Fitting a minibinder to dephospho-CoA kinase

A protein surface that mixes greasy patches with charged side chains asks two things of a binder. It has to cover the hydrophobic parts closely, and it has to leave nearby polar groups with either water or a suitable partner. That was the problem at this largely helical site on dephospho-CoA kinase from a Clostridiaceae bacterium. All the structures here were computed, and every verdict on whether binding rose, fell or held came from calculation rather than measurement.

The target sequence: MFVLGITGGIGTGKSTVASILRAAGIPVIDADAIAHELTLSRGETTEKIAQALGGDLLDADGALDRERVASLAFTNKRFLDTLSAIIHEDVIRAMDEKLEQGKRNKTKVMALDVPLPVKRGFLDV

The starting binder, 86 residues long: SWLELQILRDLEPAAPSPERALLNSDENEEAAEEFRELARTYTKEQLEHNLEVAEMMRDNTSKPSKKRGYERRIKIVKEVLAEKNQ

Folding the sequences together gives this model.
Amino acid sequence: MFVLGITGGIGTGKSTVASILRAAGIPVIDADAIAHELTLSRGETTEKIAQALGGDLLDADGALDRERVASLAFTNKRFLDTLSAIIHEDVIRAMDEKLEQGKRNKTKVMALDVPLPVKRGFLDV
Amino acid sequence: SWLELQILRDLEPAAPSPERALLNSDENEEAAEEFRELARTYTKEQLEHNLEVAEMMRDNTSKPSKKRGYERRIKIVKEVLAEKNQ
Repeated sequence: MFVLGITGGIGTGKSTVASILRAAGIPVIDADAIAHELTLSRGETTEKIAQALGGDLLDADGALDRERVASLAFTNKRFLDTLSAIIHEDVIRAMDEKLEQGKRNKTKVMALDVPLPVKRGFLDV
Repeated sequence: SWLELQILRDLEPAAPSPERALLNSDENEEAAEEFRELARTYTKEQLEHNLEVAEMMRDNTSKPSKKRGYERRIKIVKEVLAEKNQ
């Protein structure tokens, strides 16, 4: 299975490239969507965050209290660094799981829409 | 880091109301004054981090309106930092 990495700087049109690939039938793994999903409801990721940074960061459903977390992330460097490390580990795991699913499904090409390089291969262009 | 940018983008819609209002309107003097008052409650260290976040977000958006909104926030934070250095 060939894996195409999409990484983007300023003005690259990264979302446009992802849309074109999807229209061509190429599955696109969206790292931003994965990070968001991991924090939407109670689970391993939100429990790790609560244990490291405080249980008052969770709402009644066990998801992140996004307003409280945002306030701290924008004003506290250590808070952002710790939050990022916890989410990073679980994003990488979830991405690897999606790639393994593609391999089992005999998918020919998949794309990674990620800020970090995850090397399975690039189209050499 | 790229992961920090990803997390900050996900959290941006939940930012405190003065910050959100400043990002979404070019000529909102009420939002600018509310954000300035909020920024004055921050420590110097908190302001320095908020500035770095705003610069990172500005440099990594292709939307002109968001870029202008972060530029407004950066200007205000720098002004408040200058006040604290006197």

In the starting model, the binder's first helix ran past the target's D32, H36 and R66 and a hydrophobic stretch including V69, A70, L80 and I87. The loop after it and the fourth helix gathered around the target's F74. Each round put mutations into the working design, the best so far, and compared the result with it.

Round 1 changed L to I at position 3 and E to M at position 19. Predicted binding was improved. In the first helix, I3 lay against the target's H88 as leucine had. In the second, E19 had only grazed the target's F74, whereas M19 settled against it, and the binder's E12 also reached that ring. A flexible nonpolar chain plausibly suits an aromatic neighbor better than a carboxylate does, though the mutations were not tested separately. Both entered the working design.

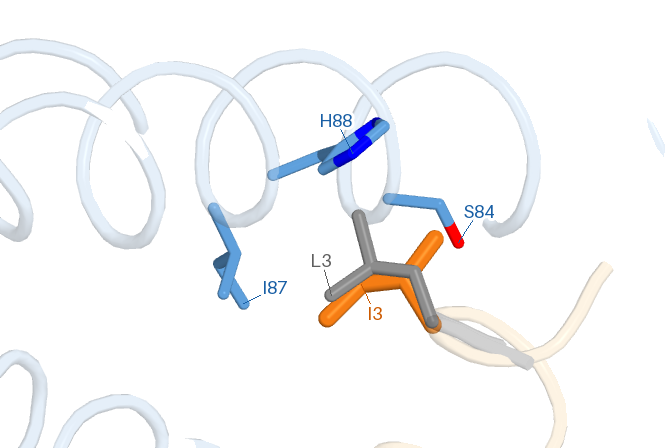
L to I at position 3 near the target's S84, I87 and H88, with the old side chain in gray, the new one in orange and target residues in blue. Dashes in these pictures mark polar contacts in a single prediction; the text follows the consensus of the predictions, so the two can differ.

Round 2 tried D to Q at position 10 and M to V at position 19, and computed binding went down. Q10 kept the hydrogen bond to the target's H36 but, being neutral, gave up the salt bridge to R66. The shorter V19 no longer held on to F74, and the binder's E12 and P16 lost contacts too. Either mutation could have been responsible, and neither was kept.

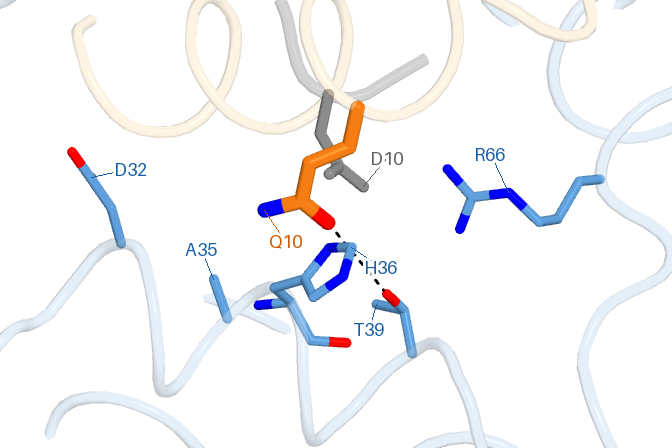
D to Q at position 10, with the target's H36 and R66 among the surrounding residues.

In round 3, L to S at position 11 and E to S at position 12 were expected to reduce affinity sharply. L11 had covered the target's V69 and A70, and E12 had leaned on F74, but the variant could not be placed reliably on the target. Serine is small and polar, so a likely explanation is the loss of hydrophobic cover at the end of the first helix.

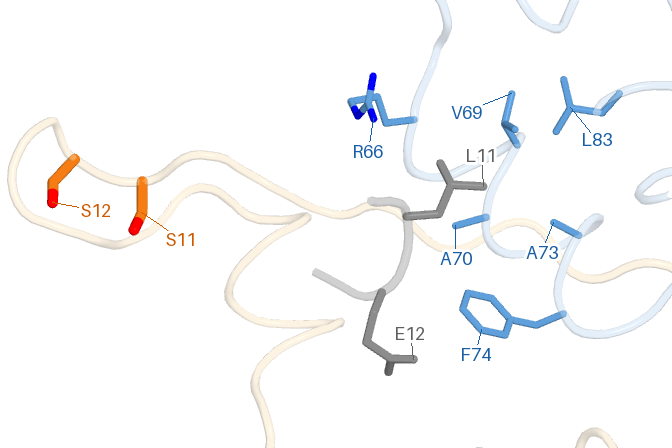
L to S at position 11 and E to S at position 12, laid onto the earlier pose near the target's V69, A70 and F74.

Round 4 paired D to G at position 10 with Y to K at position 42. Predicted binding was greatly reduced, and no dependable complex emerged. Glycine removed the side chain that had engaged the target's H36 and R66, and it also tends to loosen helices. Lysine replaced a loop aromatic that had rested on the target's T75. Their separate effects could not be told apart.

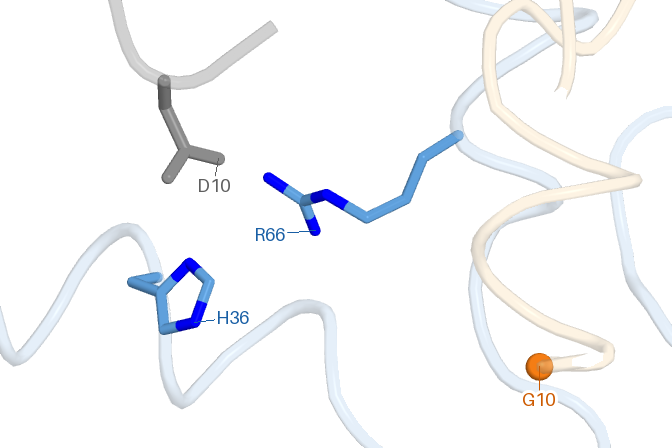
D to G at position 10, laid onto the earlier pose beside the target's H36 and R66.

Round 5 brought N to Q at position 50 and R to V at position 73, leaving predicted binding essentially unchanged. N50, in the fourth helix, had hydrogen-bonded to the backbone of the target's F74, while the longer Q50 merely brushed F74 and T75. V73, in the fifth helix, lost arginine's faint contact with F74. Other contacts with that residue faded too, so the contacts do not explain the tie. The working design stayed as it was.

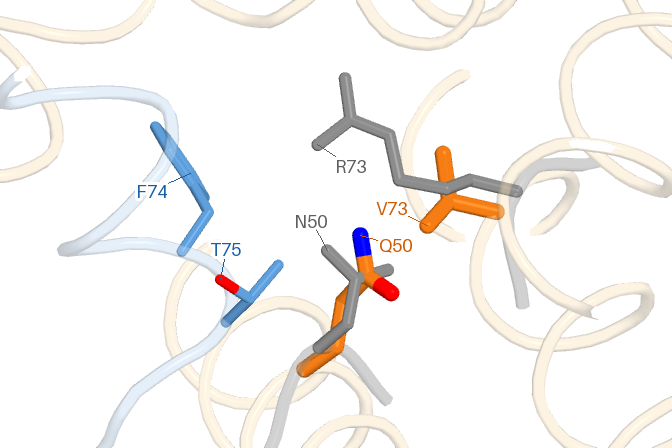
N to Q at position 50 and R to V at position 73, with the target's F74 and T75.

With E to Q at position 4 and E to R at position 12, round 6 left computed binding about level. E4 had sat close to the target's D81, one negative charge beside another. Q4 replaced that pairing with hydrogen bonds to D81 and S84 and touched L80, while R12 made only glancing contact with F74. The tidier chemistry at position 4 brought no net gain, and the pair was set aside.

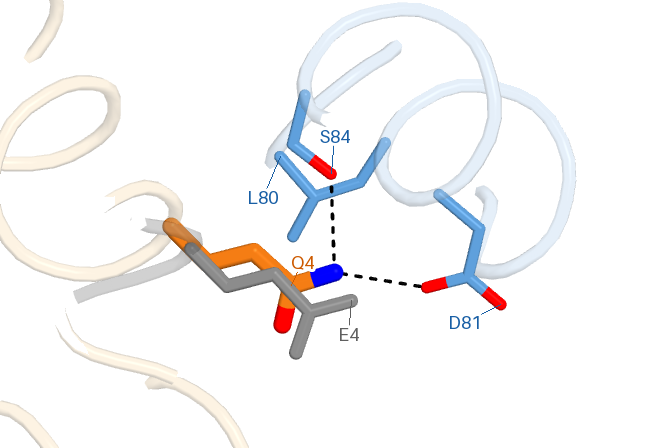
E to Q at position 4, beside the target's L80, D81 and S84.

Round 7 combined E to Q at position 4 with I to V at position 7. Predicted binding again held steady. Q4 hydrogen-bonded to the target's D81, and V7 stayed against I87 while trading S84 for L83. A slightly smaller branched hydrophobe seemed acceptable here, but nothing was carried forward.

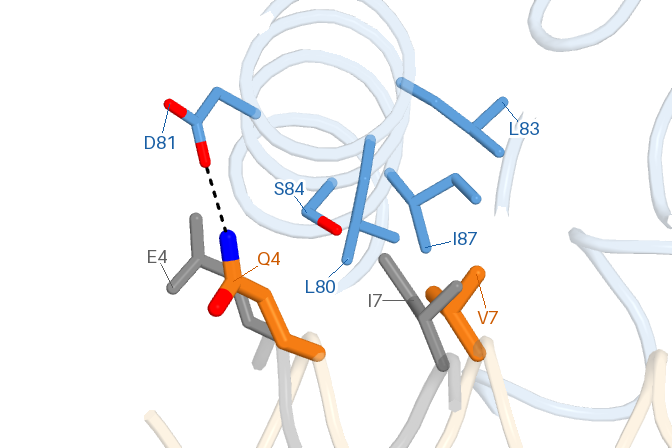
I to V at position 7 and E to Q at position 4, near the target's D81, L83, S84 and I87.

Round 8 made Q to I at position 6 and S to K at position 62, and computed binding fell steeply. Q6 had lain against the target's D32, and S62, in a loop, had skimmed I10 and G11. The variant had no trustworthy placement. Isoleucine offers an aspartate no polar partner, and lysine may have been too large for the loop's surroundings, but both explanations are tentative.

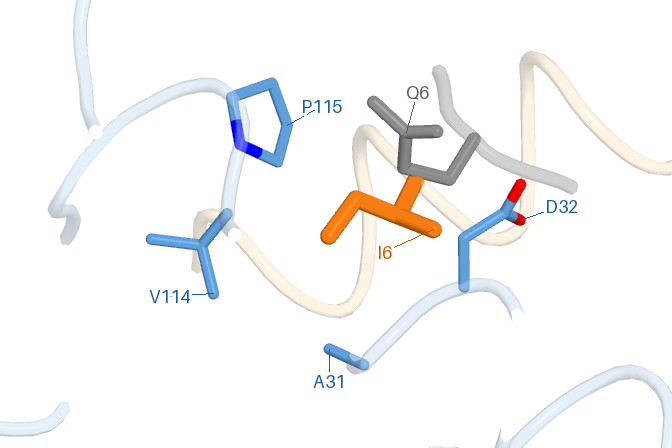
Q to I at position 6, with the target's A31, D32, V114 and P115.

In round 9, A to K at position 15 and S to T at position 62 greatly reduced predicted binding. The binder shifted on the target. A15 had nestled against the target's F74, whereas K15 only just reached E67, and T62 made no lasting contact. The binder's L8 lost the target's L80, and D10 lost its salt bridge. One or both loop positions may have had little room for a larger side chain.

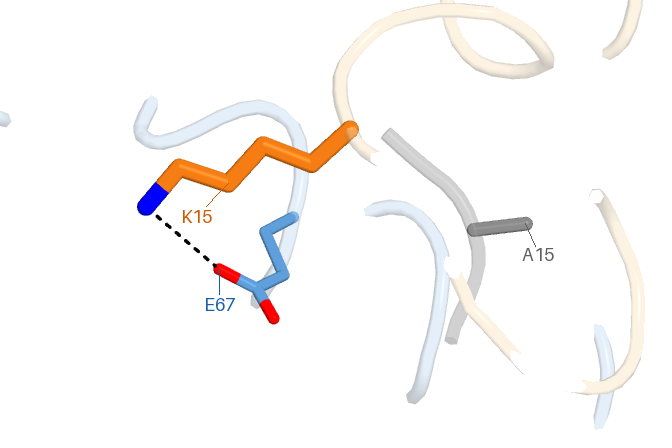
A to K at position 15 near the target's E67, with the old binder laid onto the new pose.

Round 10 introduced D to Y at position 10 and L to A at position 11, which were expected to reduce affinity by a large margin. The binder moved, and Y10 ended up against the target's L116, having left H36 and R66. A11 no longer covered V69 and A70, and the binder's Q6, E12 and A15 also lost contacts. As with serine, shrinking position 11 may have removed an anchor, although the bulky tyrosine could also have driven the move.

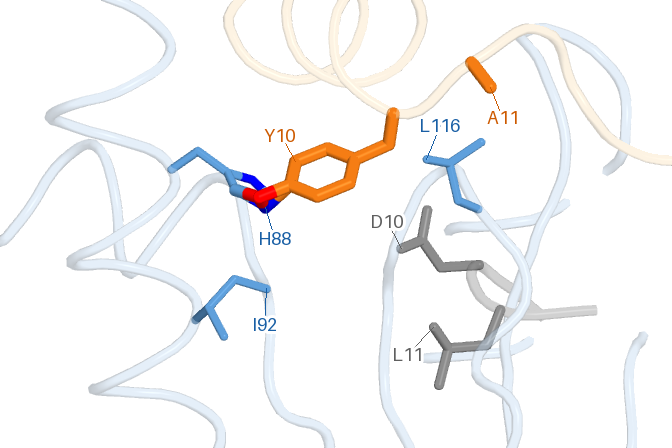
L to A at position 11 and D to Y at position 10, with the target's H88, I92 and L116 and the old binder laid onto the new pose.

Round 11 tested E to L at position 4 and M to Q at position 19. Predicted binding was about the same. L4 removed the like-charge pairing with the target's D81 and rested on L80. Q19 had little hold on F74, but the binder's L11 now reached it. Gains and losses may have canceled, or neither position mattered much, and the working design kept E4 and M19.

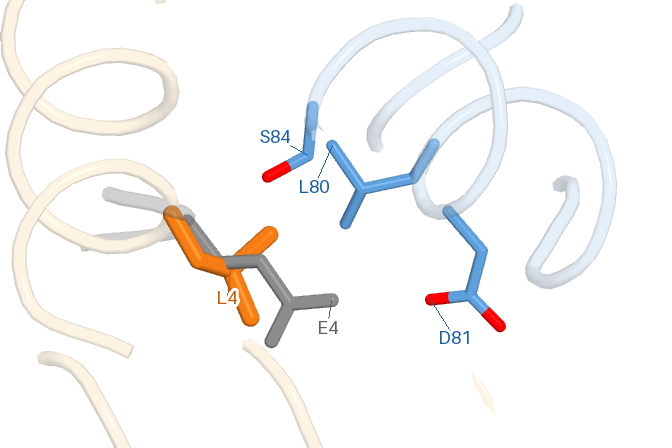
E to L at position 4, next to the target's L80, D81 and S84.

Round 12 changed I to L at position 3 and L to Y at position 11. Computed binding dropped heavily, with no credible bound arrangement. Leucine at position 3 had already sat against the target's H88 in the starting design, so suspicion fell mainly on Y11. Its rigid ring and hydroxyl probably fitted poorly where leucine had met the target's V69 and A70.

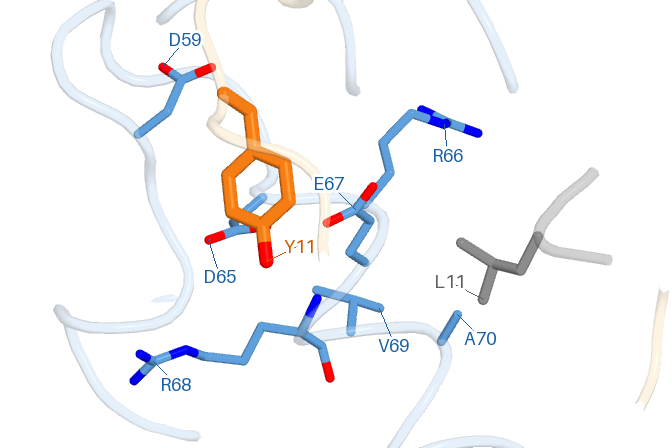
L to Y at position 11, laid onto the earlier pose near the target's R66, V69 and A70.

In round 13, Q to R at position 6 and R to Q at position 73 were expected to enhance affinity. Where Q6 had simply touched the target's D32, R6 formed a salt bridge with it and stretched along A35 and H36. The binder's W2 also gained D32 and A35, and I3 gained S84. Q73 had no steady contact with the target, making R6 the likelier contributor. The binder's D10 lost its salt bridge to R66, which suggested that this bridge was dispensable. Both mutations joined the working design.

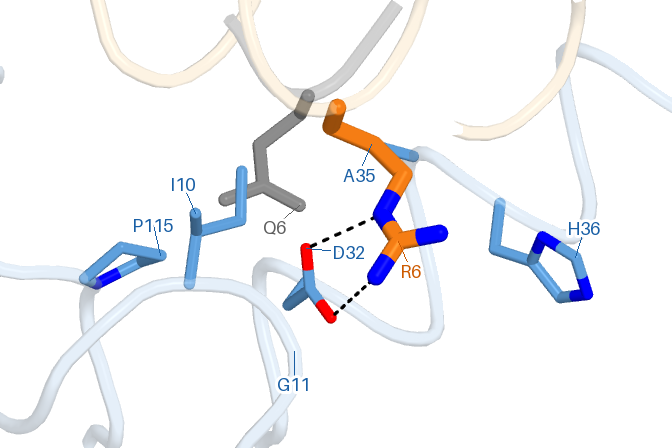
Q to R at position 6, with the target's D32, A35 and H36 among its neighbors.

Round 14 tried L to V at position 8 and N to I at position 60, and predicted binding was severely reduced. The model could not settle on a convincing complex. L8 had reached the target's A73, F74 and L80, a span valine may be too short to fill. N60, in the fourth helix, had lain against V118 and K119 and hydrogen-bonded to the K119 backbone, which an isoleucine side chain cannot do. Either loss might have been enough.

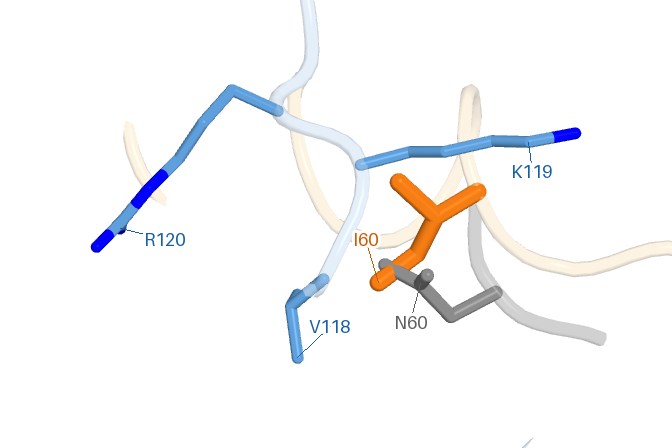
N to I at position 60, laid onto the earlier pose beside the target's V118, K119 and R120.

Round 15 made W to F at position 2 and E to K at position 4, with no clear change in computed binding. F2 kept the target's A31, D32 and P115 and added V114, but let go of I10, A35 and V91. K4 turned the like-charge pairing with D81 into a salt bridge. The smaller ring may have offset that gain, though no earlier round that replaced E4 had helped either. Neither mutation was adopted.

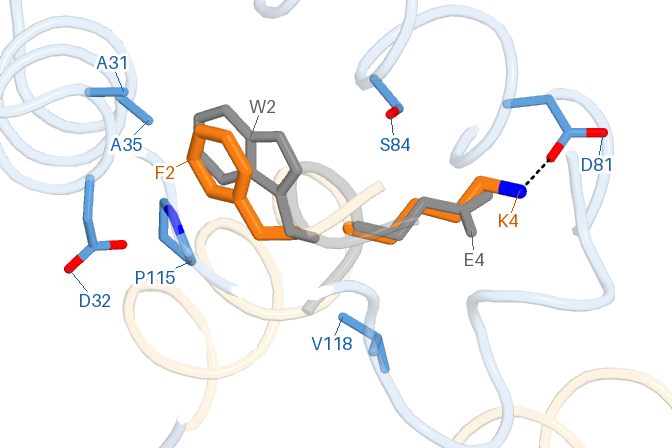
W to F at position 2 and E to K at position 4, with the target's A31, D32, D81 and P115.

Round 16 changed R to I at position 6 and D to V at position 10. Computed binding went down. I6 touched the target's A31, D32 and P115 but could not form arginine's salt bridge, and V10 lay against H36 without the hydrogen bond. The binder's R9 took over pairing with D32, while W2 slipped off A31, D32 and A35. Hydrophobic side chains appeared to be poor substitutes along this polar stretch, and both were dropped.

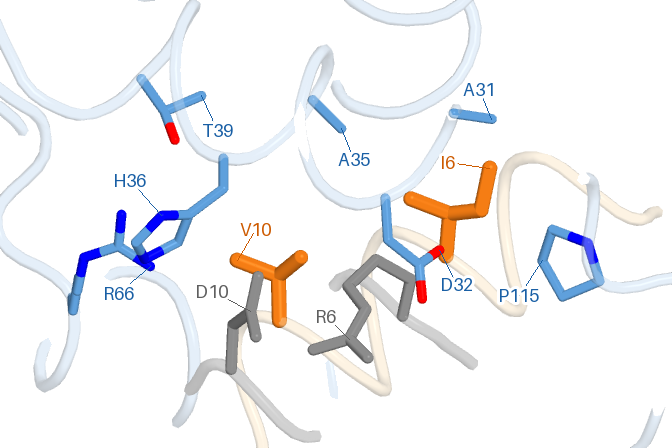
R to I at position 6 and D to V at position 10, near the target's D32, H36 and P115.

The best design overall came from round 13 and carried I3, R6, M19 and Q73. Its predicted binding was far better than that of the starting design, and its interface was modelled with confidence.

Its sequence: SWIELRILRDLEPAAPSPMRALLNSDENEEAAEEFRELARTYTKEQLEHNLEVAEMMRDNTSKPSKKRGYERQIKIVKEVLAEKNQ

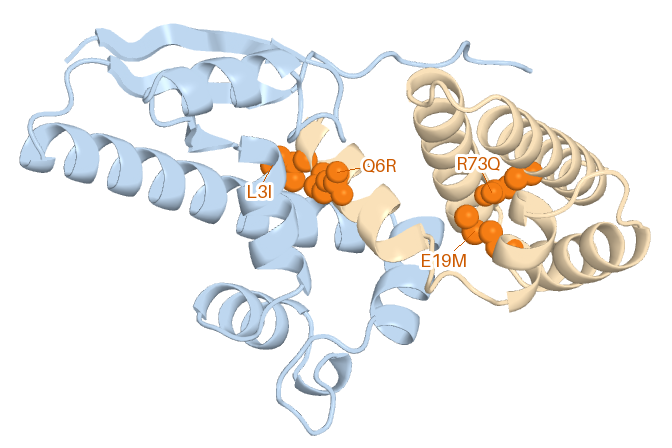
The whole final complex, with the target in pale blue, the binder in pale orange and the side chains that differ from the start as orange spheres.

For this target, the predictions favored a first helix with a hydrophobic face and a polar edge. The face had an aromatic at position 2 near the target's P115, and aliphatic side chains at 3 against H88, at 7 against I87, at 8 against F74 and L80, and at 11 against V69 and A70. The edge had arginine at 6 for the target's D32 and aspartate at 10 for H36. Farther along, the favored design surrounded the target's F74 with A15, M19, H49 and V53, and offered N60 to the backbone of K119. Position 4 accepted acidic, basic, polar and nonpolar residues with little predicted difference.

Because mutations came in pairs, the cautions apply to patterns more than to single residues. The predictions went against every variant that replaced L11 or D10, put isoleucine at position 6, or enlarged S62. They also went against variants that shortened L8, made position 60 hydrophobic, or put lysine at 15 or 42. What they favored was snug hydrophobic cover, with polar partners kept where the target presented D32, H36 and exposed backbone.